The site on the target, a tail protein, posed a problem of mixed chemistry. Tryptophans and aliphatic side chains lay among arginines and glutamates, spread over helix, strand and loop, so a small helical binder faced oily and charged groups side by side.

Target sequence, possibly a single domain of the protein: MAQIGNFGSMITFEVSANRMLPLTDMKRTVSGRWKKHNIIGSSPRSEFQGADTDETTVTIILSAEHGIRPRQMIERLEAAAKSGLVDYLVIGGRRIGNSKVYISSMSEEWDCIWNRGELVKATINITFSEYT

Starting minibinder, 78 residues: SEVEKIVKSFIKRLEEALKKKDKKALREIFDEMDEYFNNGGAKEFSKAMKASAKATKKYRDLAFDIKDLVEDMEALLN

The predicted pose of the binder on its target:
């Protein structure tokens, strides 16, 4: 079995003969904080206030055709989102960002199809925000 | 709702047939599920599942129960 990522010890993303947890998309937002100072008679001036917090959004598809145990995984994801867990996010053997993160939002989209015993498929979007 | 009763009936019938290791009954039940879900049943399931957050959890669990039973059936039939 091969691990492709984790969020602390609570969630593990794996590829095996009978399961796969595909990360179909990952998006990061990195920015600085800026303050505008209004000056009478001239254009505003900008002042750098430091780095802003990073965000990483990952997309996971839960489907039987991927060999995933969807009941166990969705329960773990929901528990992690509600727990307030702060830990490192690791994808592809690399820590994502420089800081620990927490799940700031999770959304689930359920599609109902019938395919030889599989009645539902979920698309789950998870946003991890930098903990500072 | 009507779809909930139908799905729960399929689950019970699969469980009973698996307990008896009744391969003929398992094949018949699966064919009935295939016919039902392909002919509007999946659409009715979707509508019921999306009615509320509570319904979403209930119906996803029913769908997972179906999948687990079908996997058990496939293991027995092989």
């Amino acid at each position: 079995m091969a691990q492709i990522g984790n969020f602390g010890s609570m969630i593990t993303f794996e590829v095996s003969a009978n399961r796969m947890l595909p990360l179909t998309d990952m998006k990061r937002t990195v920015s600085g904080r800026w303050k505008k100072h209004n000056i009478i008679g001239s254009s505003p001036r900008s002042e750098f206030q430091g780095a802003d917090t990073d965000e990483t959004t990952v997309t996971i598809i839960l489907s039987a055709e991927h060999g995933i145990r969807p009941r166990q995984m969705i329960e773990r994801l929901e528990a992690a989102a509600k727990s307030g867990l702060v830990d490192y996010l690791v994808i592809g053997g690399r820590r994502i960002g420089n800081s620990k993160v927490y799940i700031s939002s999770m959304s689930e989209e359920w599609d109902c199809i019938w395919n030889r015993g599989e009645l539902v498929k979920a698309t789950i979007n998870i946003t991890f925000s930098e903990y500072t | 709702s009507e779809v909930e009763k139908i799905v729960k009936s399929f689950i019970k019938r699969l469980e009973e047939a698996l307990k008896k290791k009744d391969k003929k009954a398992l094949r018949e039940i699966f064919d009935e599920m295939d016919e039902y879900f392909n002919n509007g049943g999946a659409k009715e399931f979707s509508k019921a599942m999306k009615a509320s957050a509570k319904a979403t959890k209930k119906y996803r669990d029913l769908a997972f129960d179906i999948k687990d039973l079908v996997e058990d059936m496939e293991a027995l039939l092989n």

All structures and binding outcomes here were computed from models of the complex, and none was measured.

In the starting model, binder helix 2 lay against the target loop that carries W114, R116 and L119, and helix 3 covered the target's strand residues W110, C112 and V120. Helix 4 reached across strand and loop to the target's helical residues P70, R71, I74 and E78. Each trial was made on the best design so far, and its mutations were carried forward only if predicted binding improved.

When K50->G was introduced in helix 3, predicted binding held about steady. The lysine had only grazed target W110, and glycine made no lasting contact, while binder K67 picked up target E118. The side chain at position 50 seemed to contribute little in this design, and the starting sequence was retained.

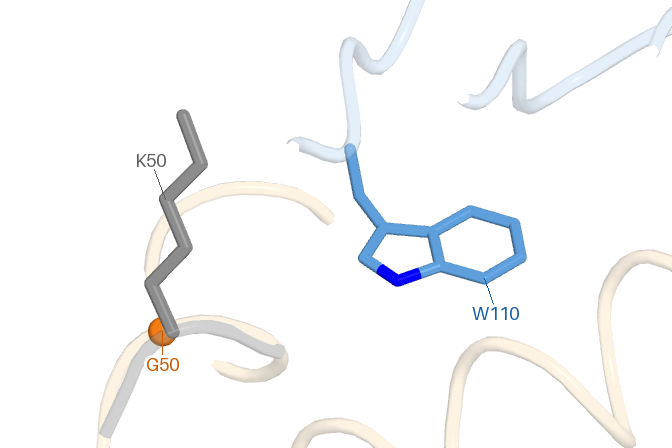
K50->G is shown beside target W110, with the old side chain gray, the new one orange and the target blue, as in all the close-ups. The close-ups each come from a single predicted structure, whose polar contacts are dashed; the text follows the consensus of the predictions, so the two can differ.

Predicted binding by the D61->Q variant trailed that of the starting design. The aspartate, in helix 4, had sat at the edge of target R71, and the glutamine variant could not be placed reliably. Losing a negative charge near the arginine or lengthening the side chain may have mattered, but so faint a contact did not settle the cause.

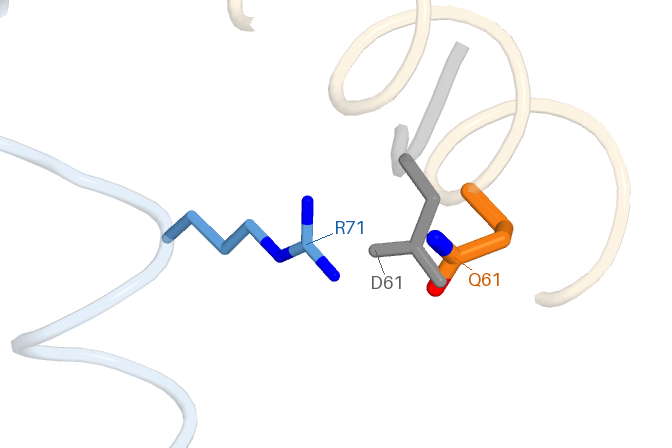
D61->Q is shown with target R71.

The outcome of D34->S, in helix 2, was a predicted gain in binding. Serine kept the hydrogen bond that aspartate had made to target W114 and also settled against that residue, while binder K67 gained contact with target E118. A small, neutral side chain probably let the helix approach the tryptophan more closely. S34 was carried forward.

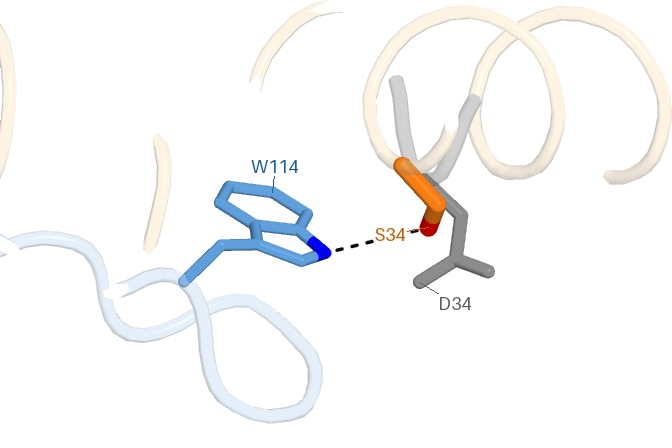
D34->S is shown with target W114.

Introducing A63->K in helix 4 gave far looser predicted binding. Alanine had nestled against target L119 and V120, whereas the lysine variant found no dependable binding arrangement. A space that suited a methyl group probably could neither hold a long side chain nor compensate for burying its charge.

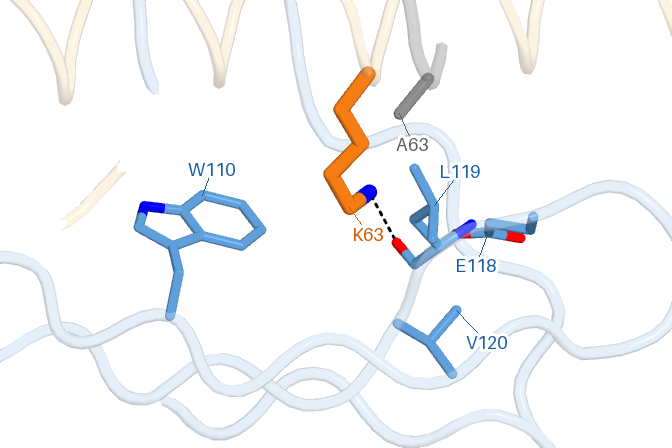
A63->K is shown with target W110, E118, L119 and V120.

Modelled binding by the F64->V variant fell far behind that of the best design so far. From helix 4, the phenylalanine had spanned target P70, R71, W110 and V120, linking the helical and strand parts of the site. With valine the docking became uncertain, plausibly because a short, branched side chain could not fill the space left by the ring.

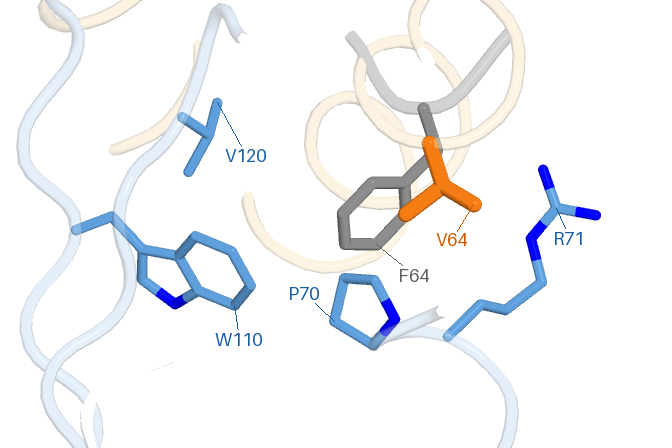
F64->V is shown with target P70, R71, W110 and V120.

The outcome of D61->N together with F64->Y was a gain in predicted binding. Tyrosine kept the ring's contacts and added a backbone hydrogen bond with target R71. Binder D61 had by then formed a salt bridge with that arginine, which asparagine only brushed. Elsewhere, binder T56 met target W110, and binder K67 left target A64. The new hydrogen bond may have outweighed the lost salt bridge, but neither mutation was tested alone. Both were carried forward.

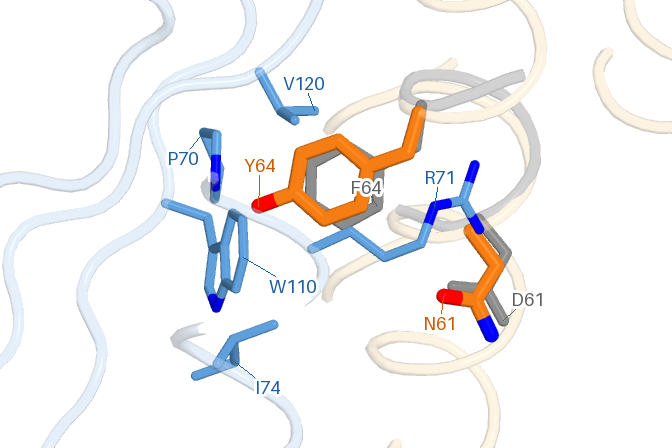
F64->Y and D61->N are shown with target P70, R71, I74, W110 and V120.

When F30->M in helix 2 and A42->R in helix 3 were introduced together, computed binding stayed much the same. Methionine preserved the phenylalanine's contacts with target W114 and R116. Arginine lay against target I113 and W114, where alanine had merely skimmed C112 and L119. Binder K67 also reached target G117 and hydrogen-bonded to the backbone of R116. The added contacts brought no clear net benefit, and neither mutation was kept.

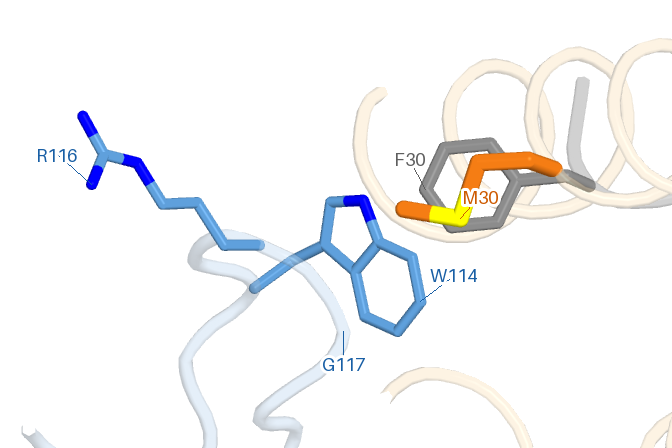
F30->M is shown with target W114, R116 and G117.

Predicted binding by the A42->M variant resembled that of the best design so far. Methionine rested on target C112 and I113, a fuller contact than alanine had made. Binder K67 gained a hydrogen bond to the backbone of target R116, but binder K50 lost one it had by then formed to the backbone of target W110. These changes may have cancelled out, and A42 stayed.

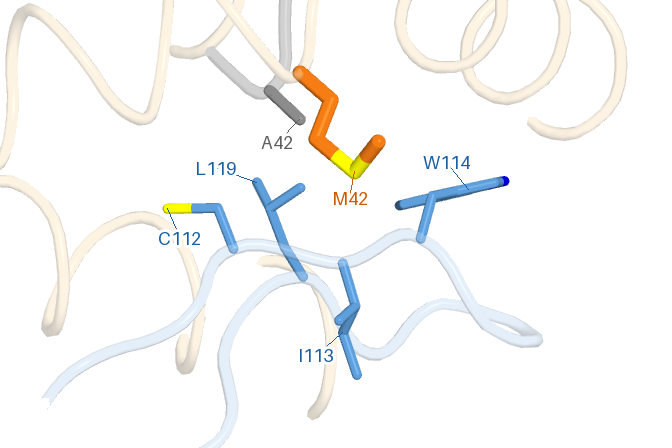
A42->M is shown with target C112, I113, W114 and L119.

The outcome of F30->L was a large loss of predicted binding. Leucine still met target W114 but no longer reached R116. Binder K50 lost its hydrogen bond to target W110 and binder Y64 lost target V120, although binder K67 regained target A64. Since phenylalanine and methionine had both extended to the arginine, reach and shape probably mattered at position 30 beyond simple hydrophobicity.

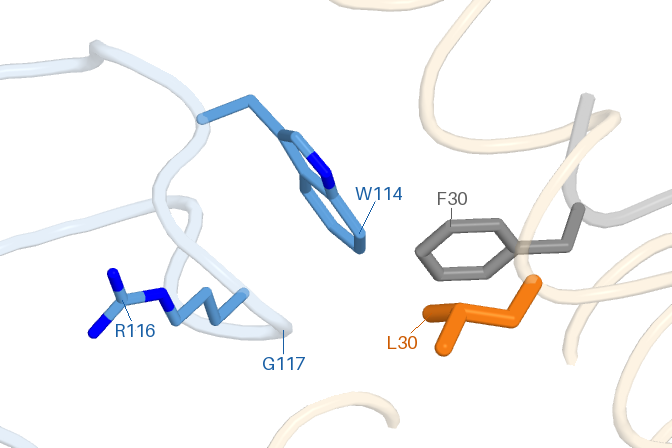
F30->L is shown with target W114, R116 and G117.

With S34->V introduced, the model predicted much weaker binding. Serine had both touched target W114 and hydrogen-bonded to it, and the valine variant yielded no trustworthy complex. Unlike serine and the original aspartate, valine has no side-chain oxygen for that bond, and its branching may also have crowded the tryptophan.

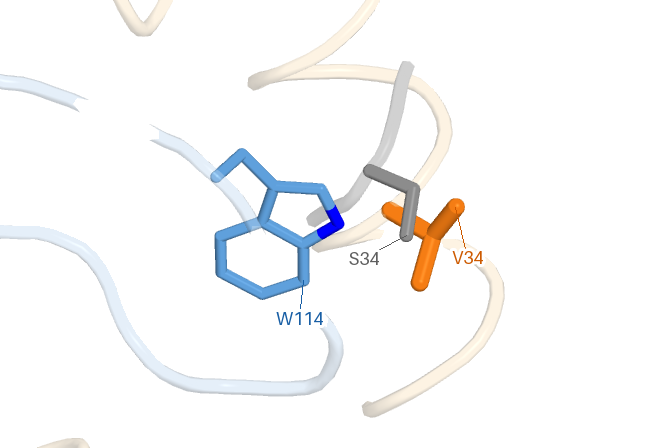
S34->V is shown with target W114.

Computed binding by the variant carrying F37->M in helix 2 and I66->L in helix 4 lagged far behind that of the best design so far. Methionine still lay on target W114 and L119, and leucine still met W114. Binder F30 gained target G117, but binder T56 left target W110, and binder Y64 lost its hydrogen bond with target R71. Altered packing at the loop may have shifted helix 4, though the loss could not be assigned to either mutation.

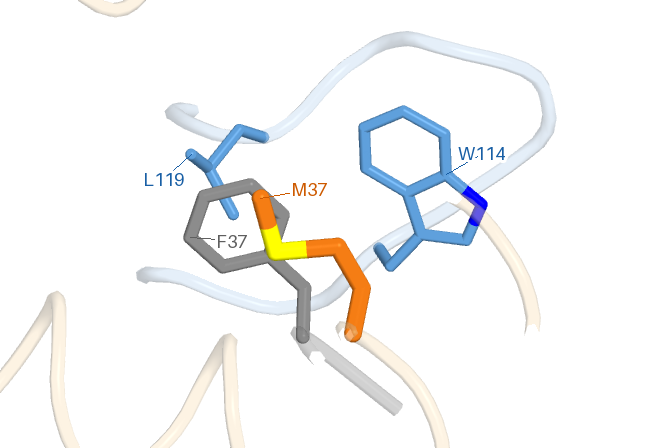
F37->M is shown with target W114 and L119.

The outcome of K50->W was a steep drop in predicted binding. Lysine had been donating a hydrogen bond to the backbone of target W110, and the tryptophan variant had no well-defined position on the target. Because glycine had been tolerated here, albeit in an earlier design without that bond, the bulk of the indole may have mattered as much as the missing amine.

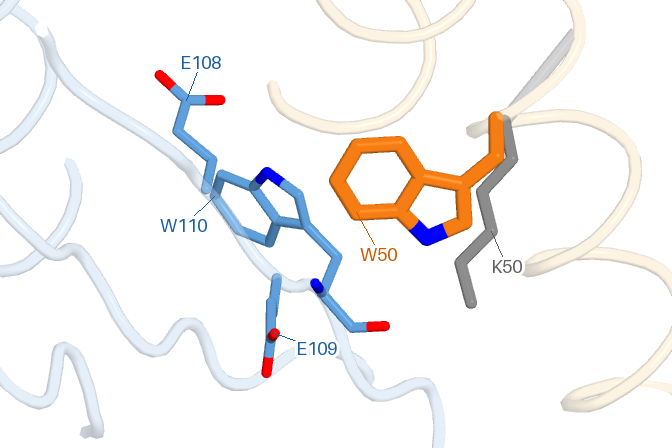
K50->W is shown laid onto the earlier design's pose, with target E108, E109 and W110.

When M49->Q was introduced in helix 3, modelled binding became far looser. Methionine had lain against target W110 and V120, and with glutamine the complex could not be predicted with any assurance. The side chains are similar in length, so the likely cost was placing a polar amide against a nonpolar patch.

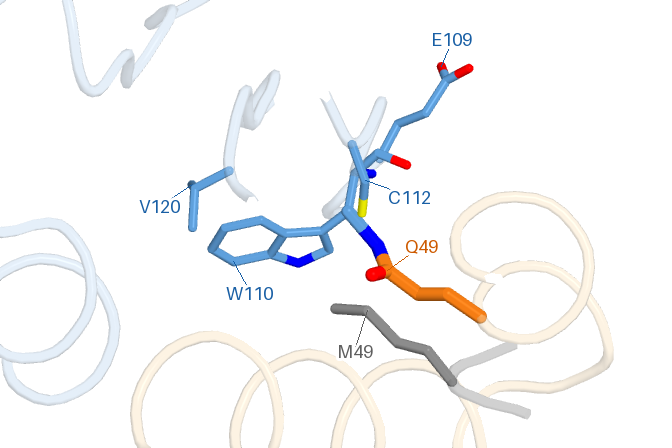
M49->Q is shown with target E109, W110, C112 and V120.

Predicted binding by the variant combining S46->H in helix 3 with Y64->F fell short of the best design so far. Histidine kept serine's contact with target C112 and formed a hydrogen bond to the backbone of target W110, while binder K50 lost its own bond to that backbone. Phenylalanine retained the ring contacts but gave up the hydrogen bond with target R71. The result was consistent with a useful tyrosine hydroxyl, without isolating its effect.

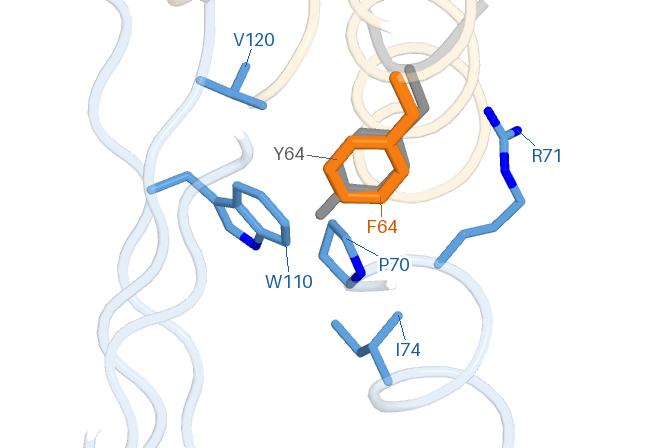
Y64->F is shown with target P70, R71, I74, W110 and V120.

The outcome of K67->L, in helix 4, was stronger predicted binding. Lysine had rested only on target E118, and its partners had shifted from one model to another. Leucine kept that contact and added target A64 and P70. This corner of the site apparently rewarded nonpolar packing more than a positive charge, despite the nearby glutamate. L67 was carried forward.

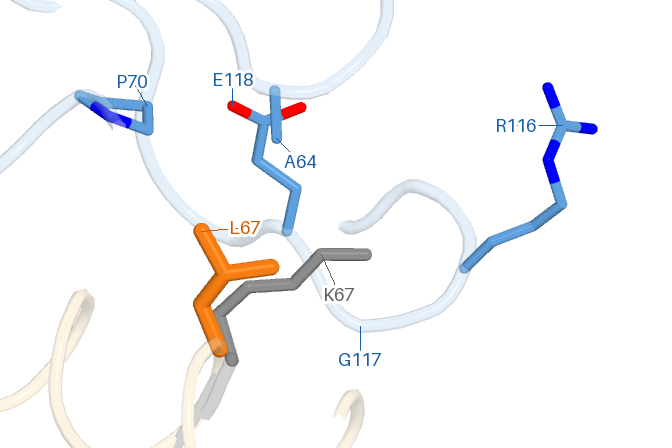
K67->L is shown with target A64, P70, R116, G117 and E118.

Introducing I6->V in helix 1 left predicted binding essentially unchanged. Neither residue made persistent contact with the target, so removing a methyl group here presumably had little effect on the interface. I6 was retained.

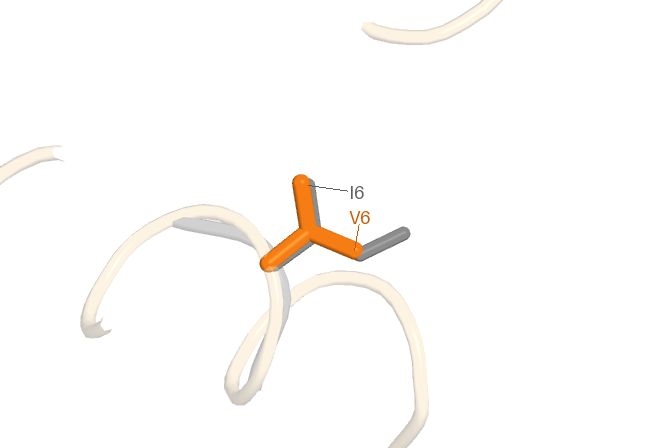
I6->V is shown with no target residue near enough to draw.

Modelled binding by the L67->I variant trailed that of the best design so far. Isoleucine kept target A64 and E118 but lost P70. The isomers are alike in size and hydrophobicity, which suggested that leucine's branch, lying farther from the backbone, was better placed to reach the proline.

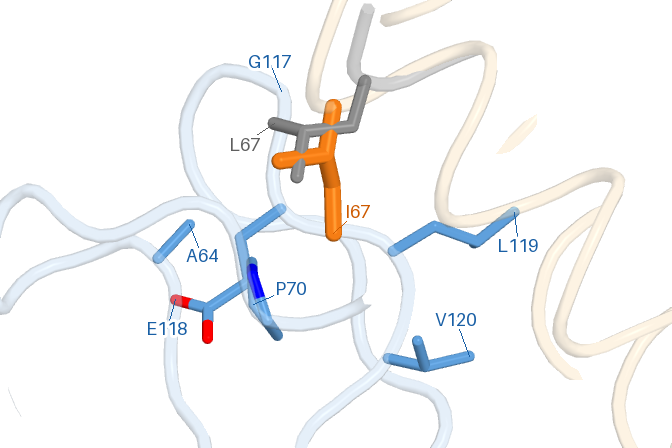
L67->I is shown with target A64, P70, G117, E118, L119 and V120.

The outcome of E44->A, in helix 3, was no real change in predicted binding. Neither glutamate nor alanine engaged the target consistently, so the charge at this position appeared to matter little. The mutation was not kept.

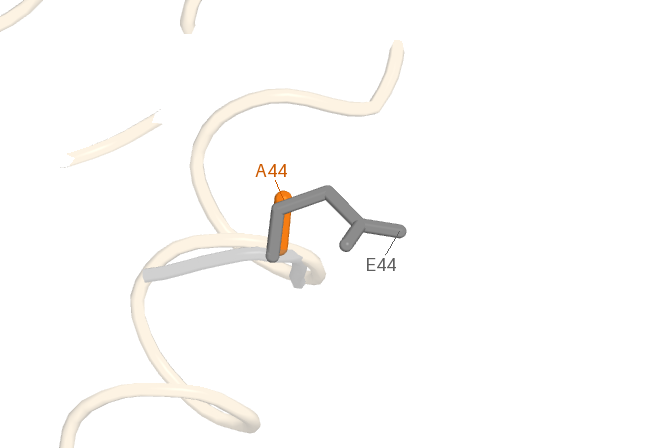
E44->A is shown with no target residue within drawing range.

When I66->V was introduced, computed binding remained about level. Valine preserved the contact with target W114, although binder F45 lost its contact with target C112. The smaller branched side chain seemed sufficient beside the tryptophan but offered no advantage, and I66 stayed.

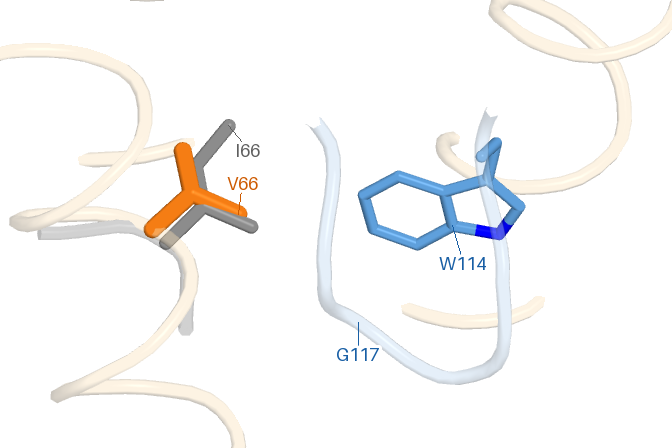
I66->V is shown with target W114 and G117.

The best design overall carried D34->S, D61->N, F64->Y and K67->L. Its predicted binding was far better than that of the starting design, and its interface was modelled with confidence.

Final sequence: SEVEKIVKSFIKRLEEALKKKDKKALREIFDEMSEYFNNGGAKEFSKAMKASAKATKKYRNLAYDILDLVEDMEALLN

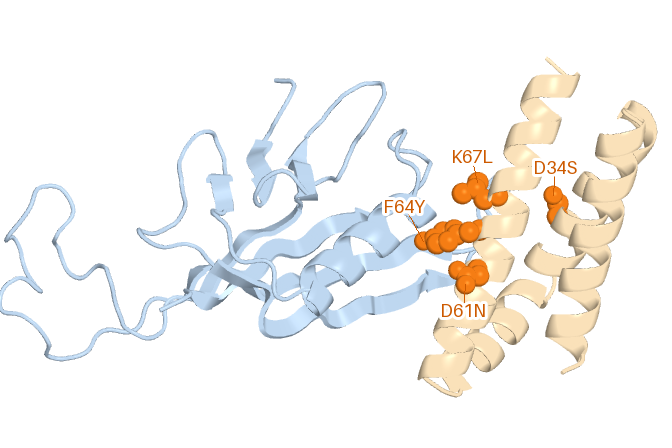
The whole final complex is shown with the target pale blue, the binder pale orange and the side chains that differ from the start as orange spheres.

The predictions favored a binder that fitted closely around target W114. Binder F30, M33, S34, F37 and I66 supplied that fit. Position 34 did best with a small hydrogen-bonding side chain, and position 30 appeared to need enough reach to meet target R116. Position 66 accepted isoleucine or valine, whereas leucine there combined with methionine at 37 fared badly.

Over target W110, L119 and V120, the models favored nonpolar M49, small A63 and an aromatic ring at binder position 64, best as tyrosine in combination with N61. Leucine at 67 extended this packing to target A64 and P70. Polar contacts bordered the patch, with binder K50 bonding to the backbone of target W110, binder R60 pairing with target E78, and binder D65 and D68 pairing with target R71. Those salt bridges were never tested by mutation, nor were the packing residues M33, F45, T56 and V70 of the binder.

The changes to avoid, on these predictions, were leucine at binder position 30, valine at 34 or 64, glutamine at 49 or 61, tryptophan at 50, lysine at 63 and isoleucine at 67. The mutations tried at 6, 42 and 44 made little difference, even where they added contacts. Matching the shape and polarity of each side chain to its patch of the target appeared to count for more than adding hydrophobic bulk.